Researcher: How does a small protein grip a surface that mixes exposed backbone, hydrophobic side chains and positive charges? That is the problem at this site on ferredoxin–NADP reductase from Oenococcus oeni.

The target sequence is: MDNEIFDIAIIGAGPAGLFAQFYAGLRELKTALIEATPRIGGQITALYPEKTILDVAGFLGISGRDLVNELKLQTDLVDSKTFLNSEVTNLKKIASHFEIEINHHASFLAKSVIIASGNGSFSPRKIDVPGSSEAEQSGMLTYLLPGLSEVADKDFAVVGGGNTAVDYAVELIDHDCHVSLIHRRDNFRAMESSVTKLKNSRRTNFLTPMKITGLSPKKEKLEIELQSVPDGAVKRVSVDRLIGGFGFTASSRTINQWEEFPEQFNQGFLTNEAQMTSIAGIFAIGDASIYPGKSDLIATAFGEAPTAINQAVNYFDPDRGGPQHSTSLNKKEVFKHDRIKSRYNS

The starting minibinder is: SEKVTIRIEGDSPEALEKALYEIFERALELGGEVYIEWEGNELTIEVEGLPKEALERIKELAEKIARETGVKVKIRIKEEK

A model of the two together, with the target as the first chain:
Amino acid sequence: MDNEIFDIAIIGAGPAGLFAQFYAGLRELKTALIEATPRIGGQITALYPEKTILDVAGFLGISGRDLVNELKLQTDLVDSKTFLNSEVTNLKKIASHFEIEINHHASFLAKSVIIASGNGSFSPRKIDVPGSSEAEQSGMLTYLLPGLSEVADKDFAVVGGGNTAVDYAVELIDHDCHVSLIHRRDNFRAMESSVTKLKNSRRTNFLTPMKITGLSPKKEKLEIELQSVPDGAVKRVSVDRLIGGFGFTASSRTINQWEEFPEQFNQGFLTNEAQMTSIAGIFAIGDASIYPGKSDLIATAFGEAPTAINQAVNYFDPDRGGPQHSTSLNKKEVFKHDRIKSRYNS
Amino acid sequence: SEKVTIRIEGDSPEALEKALYEIFERALELGGEVYIEWEGNELTIEVEGLPKEALERIKELAEKIARETGVKVKIRIKEEK
Repeated sequence: MDNEIFDIAIIGAGPAGLFAQFYAGLRELKTALIEATPRIGGQITALYPEKTILDVAGFLGISGRDLVNELKLQTDLVDSKTFLNSEVTNLKKIASHFEIEINHHASFLAKSVIIASGNGSFSPRKIDVPGSSEAEQSGMLTYLLPGLSEVADKDFAVVGGGNTAVDYAVELIDHDCHVSLIHRRDNFRAMESSVTKLKNSRRTNFLTPMKITGLSPKKEKLEIELQSVPDGAVKRVSVDRLIGGFGFTASSRTINQWEEFPEQFNQGFLTNEAQMTSIAGIFAIGDASIYPGKSDLIATAFGEAPTAINQAVNYFDPDRGGPQHSTSLNKKEVFKHDRIKSRYNS
Repeated sequence: SEKVTIRIEGDSPEALEKALYEIFERALELGGEVYIEWEGNELTIEVEGLPKEALERIKELAEKIARETGVKVKIRIKEEK
């Protein structure tokens, strides 16, 4: 991550960001799509995945989940990078580039930035108990899943009672971790099939109804102090990592802390006709943008994305030339992709 | 600090979506933190990080939407401690 310079960093993996990533791939640009949550789809995935959406061009009604799946199929056609579980915590201009800070510690460079984060940034909801700040600074308390390639047989705790916590626990047991699932109630507000999977796994230990009352990072393990909700009995457990699964909040506060913070009007970034913000090289699309006559529709965002991408190229590489027509895409490369072959042959 | 919990129930997905967007957008405009959960015909919205007066304005908005769209709304303002 530290050695990479991207042409475009796209912040937010809702419909606008996903289409921008796809279109940038058609322009053969090196892009980073950055999403704070574990899933693409943004507001659709978080709020209404099963709702039928009637006003997306090309579909006679499509569920939010299916729309996101179709957009993913488009991004799979192109060679691009997606960084999930990655909150943009700062944006800074350095010479002719932008430095994008991820999760307060990692960073990379991009020649231009597209803000596609909707009405604000999504940030994890955090626990606040004695020792939580120290645990977070040590890296033993996090709010996003770690890289999963080398986590087998580690002891995780996950705290929370909703889909975020249950999804984290399922991912961890699927990668051969041991998981203590902590919640103040015996019932989880999450998908029944996922909860049943956890209940049927020998790798899951339910610590409910309990609440966390303190955290103490030790040399190699995190000590978690728990209190039984019914009777106040105290219990201590020791794990390699604690992950807070309290879901995500939508807030303008994190973006307001960026060193490069473009001018806003009514919670949207004011843009010109090129989708450029008040800061040269930073663009905004979708619900993150505002301009006279703007309609906050997915269809509008799909039109804004190509404009922003092409104007970003004009900004950092004006000699590159104009956009190619989409029908000029190399058909041999397209037909090598198994998913396109399947759609055309069925 | 205080939070408002708004539970909205209705048979019309369009009415629930309208309620969600209006409450969500207003809470963000005021600088609040918003948690949202949608399950079937029931929508739960929690708003926090706002002064009591702003939370009352969110409550009044939810009640107005209920009158306009016919969704059933149950609202609780609760002190968090």

Modeller: Every effect on binding described here comes from a computational assessment of the interface rather than an experiment, and the structures are computed too. The starting binder has no reliable placement on the target.

Researcher: What do F24L and L28W, both in the binder's first helix, do?

Modeller: The design ranks just as poorly as the start, which remains the parent, the design that edits build on. One position loses an aromatic ring and another gains one, but there is no dependable pose to interpret.

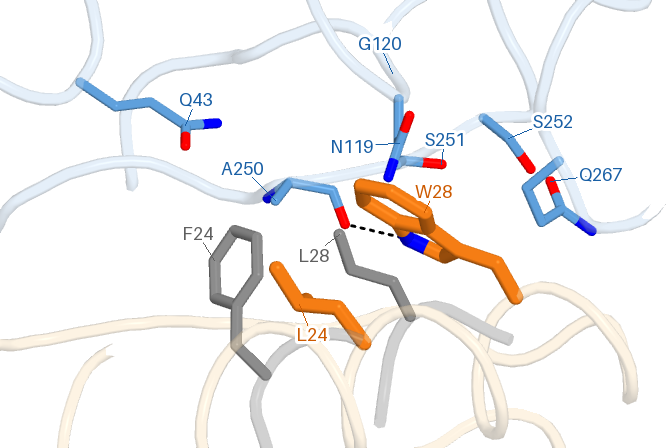
Binder edits F24L and L28W, with old side chains gray, new ones orange, and target residues, including N119, A250 and S251, blue. Throughout, dashed lines are the polar contacts of just the one model drawn; the description keeps to bonds found in a majority of the models.

Researcher: And P13W in that helix, with E37Q in the second strand?

Modeller: Predicted binding stays equally poor, and neither edit is kept. Adding a large ring and removing a negative charge leaves the placement uncertain.

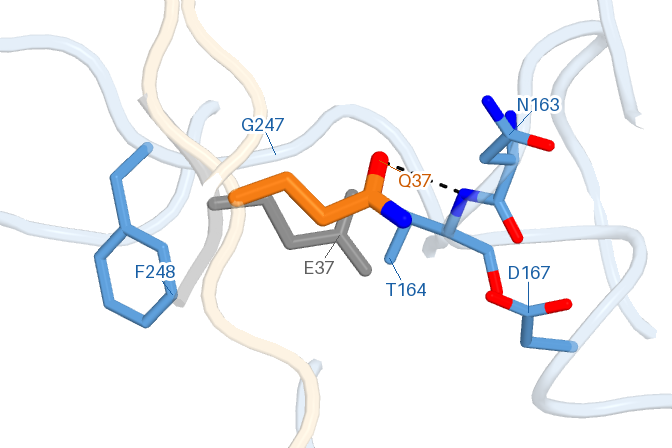
E37Q near target N163, T164 and G247, with the old binder laid onto the new pose.

Researcher: What about F24L with T44W, in the third strand?

Modeller: It ranks as poorly as before, yet becomes the parent, so both edits carry forward. With the pose still unresolved, neither has a demonstrated benefit.

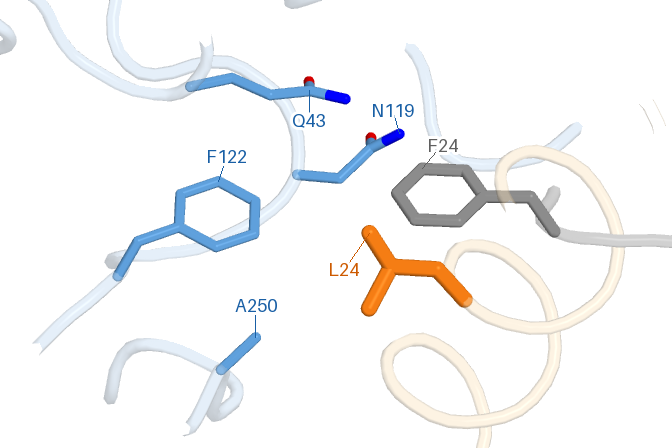
F24L beside target Q43, N119, F122 and A250.

Researcher: Suppose the first helix takes Y21W, while W44T restores the strand's threonine?

Modeller: By the model, binding is no more likely, and the parent stays. There are still no trustworthy contacts to compare.

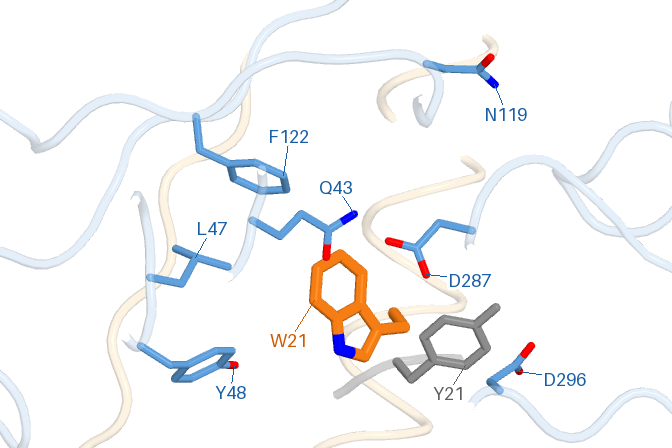
Y21W among target residues including L47, Y48 and F122.

Researcher: How does L28H fare, in the first helix?

Modeller: It ranks higher and is kept. The binder now has a credible pose, in which H28 just grazes target S252. Histidine is more polar than leucine and may suit a spot beside serine, but so faint a contact hardly explains the gain.

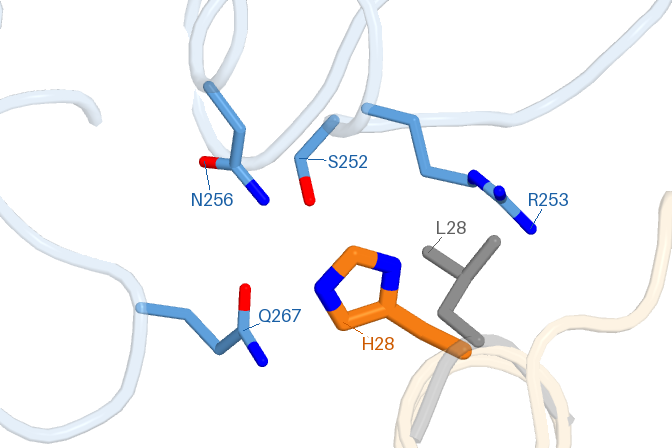
L28H near target S252, R253 and Q267, with the old binder laid onto the new pose.

Researcher: What follows from G31D in a loop, plus Y35Q and W38F in the second strand?

Modeller: Predicted affinity is lower, so the edits are dropped. In the parent, binder Y35 lies against target R125 and T249, binder W38 rests on target L47 and Y48, and binder G31 has no consistent partner. After the edits, the pose is uncertain again. Losing aromatic surface could be responsible, as could replacing a flexible glycine.

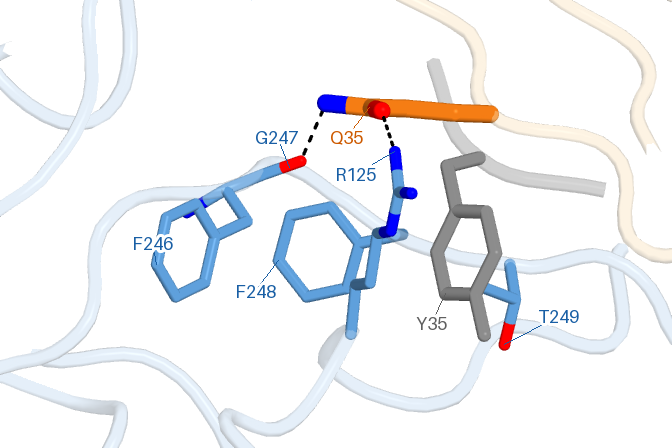
Y35Q beside target R125, F246, G247 and T249.

Researcher: And H28L and E29Y in the first helix, with I36F and W38F in the second strand?

Modeller: This design is predicted to bind more tightly and becomes the parent. The pose shifts. Binder I36 packs against target F122, whereas its replacement, F36, also reaches target L47 and F248, keeping the backbone hydrogen bond to F248. The ring plausibly fills that hydrophobic patch better.

Binder F38 keeps the contact with target Y48 and trades L47 for N163, with which it forms a backbone hydrogen bond. Binder L28 rests on target S251 instead of brushing S252. Binder Y29, unlike the glutamate it replaces, meets target Q267 and hydrogen-bonds to it through its own backbone. With four edits together, none can take the credit alone.

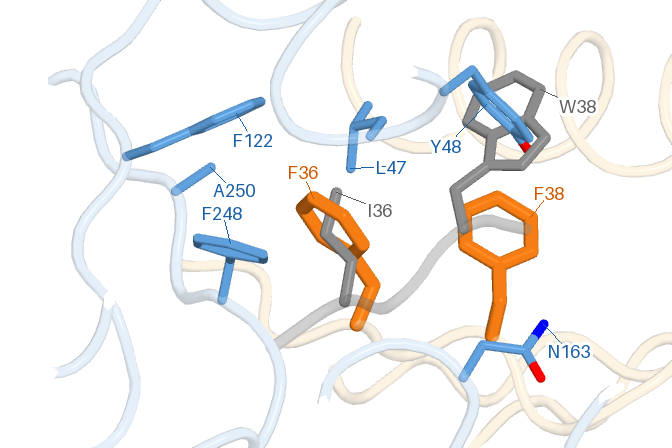
I36F and W38F with target L47, Y48, F122, N163 and F248.

Researcher: What about L24M in the helix and E37V in the second strand?

Modeller: The pair ranks lower and is discarded. Binder M24 lies against target F122 and A250, where leucine only skims A250. However, binder V37 keeps target G247 while losing F246. Binder F36 also loses target F122, and binder E46 its salt bridge to target R125. Those losses may outweigh the methionine's added packing.

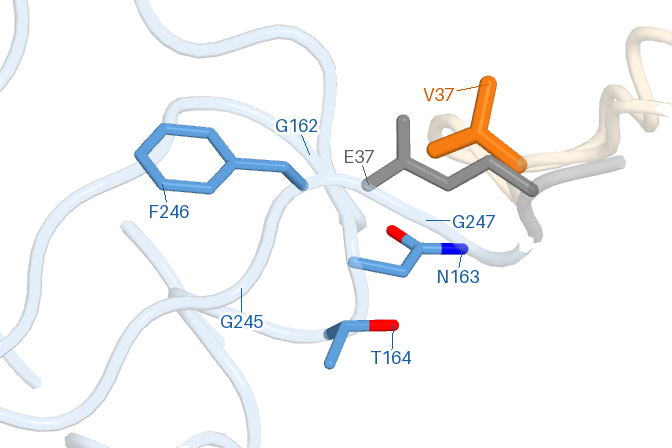
E37V near target N163, F246 and G247.

Researcher: How about I8F in the first strand, with L24I and Y29Q in the helix?

Modeller: Binding is more likely, by the model, and all three carry forward. Binder I24 settles against target F122 and A250, replacing leucine's glancing contact. Binder Q29 only brushes target Q267, losing the hydrogen bond, and binder position 8 has no steady target contact before or after. Isoleucine's branching may fit better, but methionine reaches the same partners in a lower-ranked design, so these contacts alone don't explain the result.

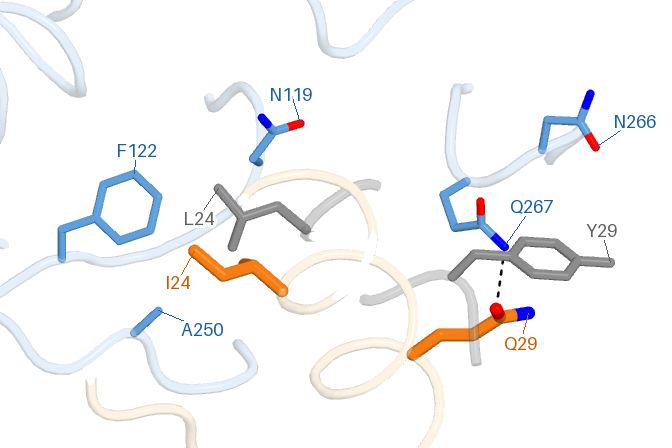
L24I and Y29Q with target F122, A250 and Q267.

Researcher: What happens with E17D in the helix and E37S in the second strand?

Modeller: Predicted affinity is far lower, and the parent stays. Binder E17 forms a salt bridge with target K51, while the shorter aspartate pairs with target R39 and touches A46. Binder S37 only skims target F246 and G247, where glutamate packs against G247. Binder E39 also loses its salt bridge to target R189. The shorter side chains seem to disturb how the binder sits, though their effects can't be separated.

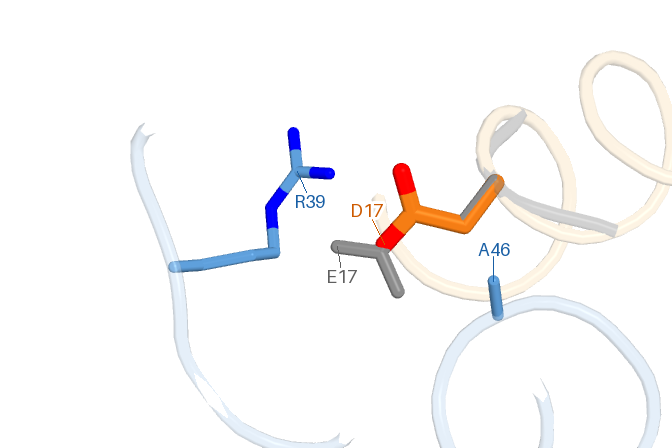
E17D with target R39 and A46, with the old binder laid onto the new pose.

Researcher: And F36W alone, in the second strand?

Modeller: It is predicted to bind more weakly, so phenylalanine stays. Tryptophan keeps the old contacts and adds target T249 and A250. Meanwhile, binder Y21, I24 and Y35 lose their packing against target L47, A250 and G247, respectively. The larger ring probably gains its contacts at its neighbours' expense.

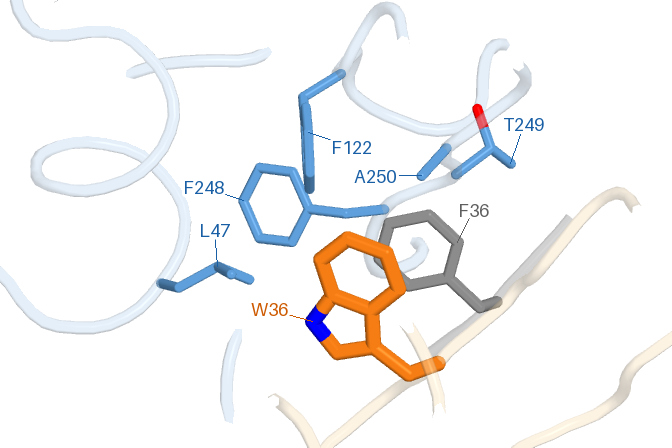
F36W among target L47, F122, F248, T249 and A250.

Researcher: What do Y21W and Q29Y do in the helix?

Modeller: The design ranks about level with the parent and isn't adopted. Where binder Y21 touches target L47, tryptophan also reaches target Q43, Y48 and F122, and hydrogen-bonds to Y48. Binder Y29 leans on target N266 instead of grazing Q267. But binder I24 loses target F122, so gains and losses may cancel.

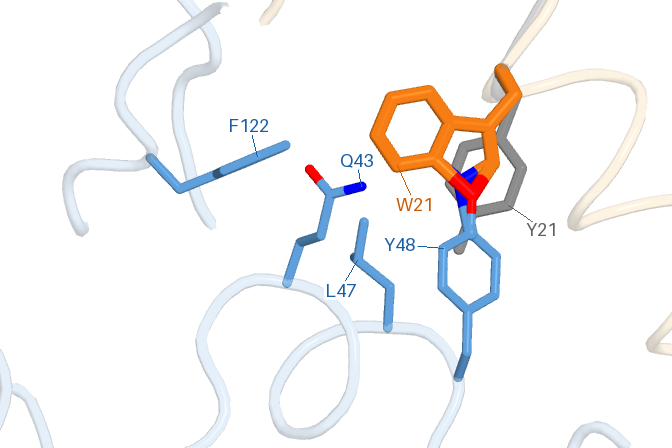
Y21W with target Q43, L47, Y48 and F122, with the old binder laid onto the new pose.

Researcher: What about I24L and E25W in the helix, with L50V in a loop?

Modeller: Binding is far less likely, by the model, and none is kept. Binder L24 holds target F122 but loses A250. Binder W25 meets target Q43 and N119, where glutamate has no steady partner, and binder position 50 has none either way. Elsewhere, binder Y21 leaves target L47, while binder F38 loses its packing, and G40 its hydrogen bond, with target N163. The added bulk may unseat these contacts, but no edit is isolated.

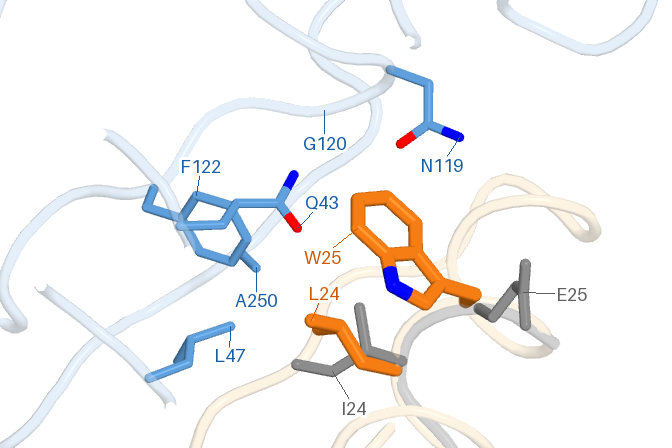
I24L and E25W near target Q43, N119, F122 and A250, with the old binder laid onto the new pose.

Researcher: And Y21R, I24V and E25M, all in that helix?

Modeller: That design ranks lower, leaving the parent in place. Binder R21 gives up target L47 and merely brushes D296. Binder V24 scarcely reaches target F122 and A250, and binder M25 gains only faint contact with target N266 and D296. Thinner hydrophobic packing is a likely cause.

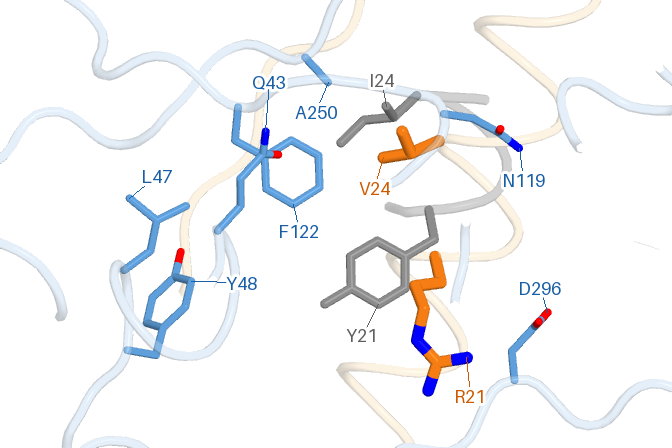
I24V and Y21R with target L47, F122, A250 and D296.

Researcher: Which design is best overall?

Modeller: The one produced by I8F, L24I and Y29Q. It ranks far higher than the start, with moderate confidence in its predicted interface. Relative to the start, it carries I8F, F24I, E29Q, I36F, W38F and T44W.

Its sequence is: SEKVTIRFEGDSPEALEKALYEIIERALQLGGEVYFEFEGNELWIEVEGLPKEALERIKELAEKIARETGVKVKIRIKEEK

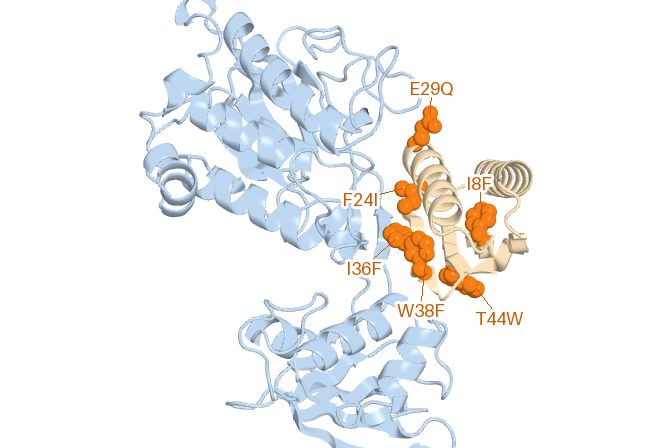
The final complex, with the target pale blue, the binder pale orange, and side chains that differ from the start as orange spheres.

Researcher: So what does this target want from a binder?

Modeller: The predictions favor a strand and adjoining loop held by backbone hydrogen bonds, from binder V34, F36, F38 and G40 to target A250, F248, N163 and R189, respectively. Hydrophobic side chains at binder Y21, I24 and F36 cover the target patch formed by L47, F122, F248 and A250. Binder Y35 lays its ring against target R125, and binder L28 rests on target S251. Glutamates at binder positions 17 and 39 pair with target K51 and R189.

The clearest thing to avoid is tryptophan at binder position 36. Less certainly, since those edits come in groups, the predictions disfavor shortening binder E17, I24 or E37, putting arginine at 21, or placing a large hydrophobic residue at 25. They tend to favor side chains that fit without displacing their neighbours' contacts.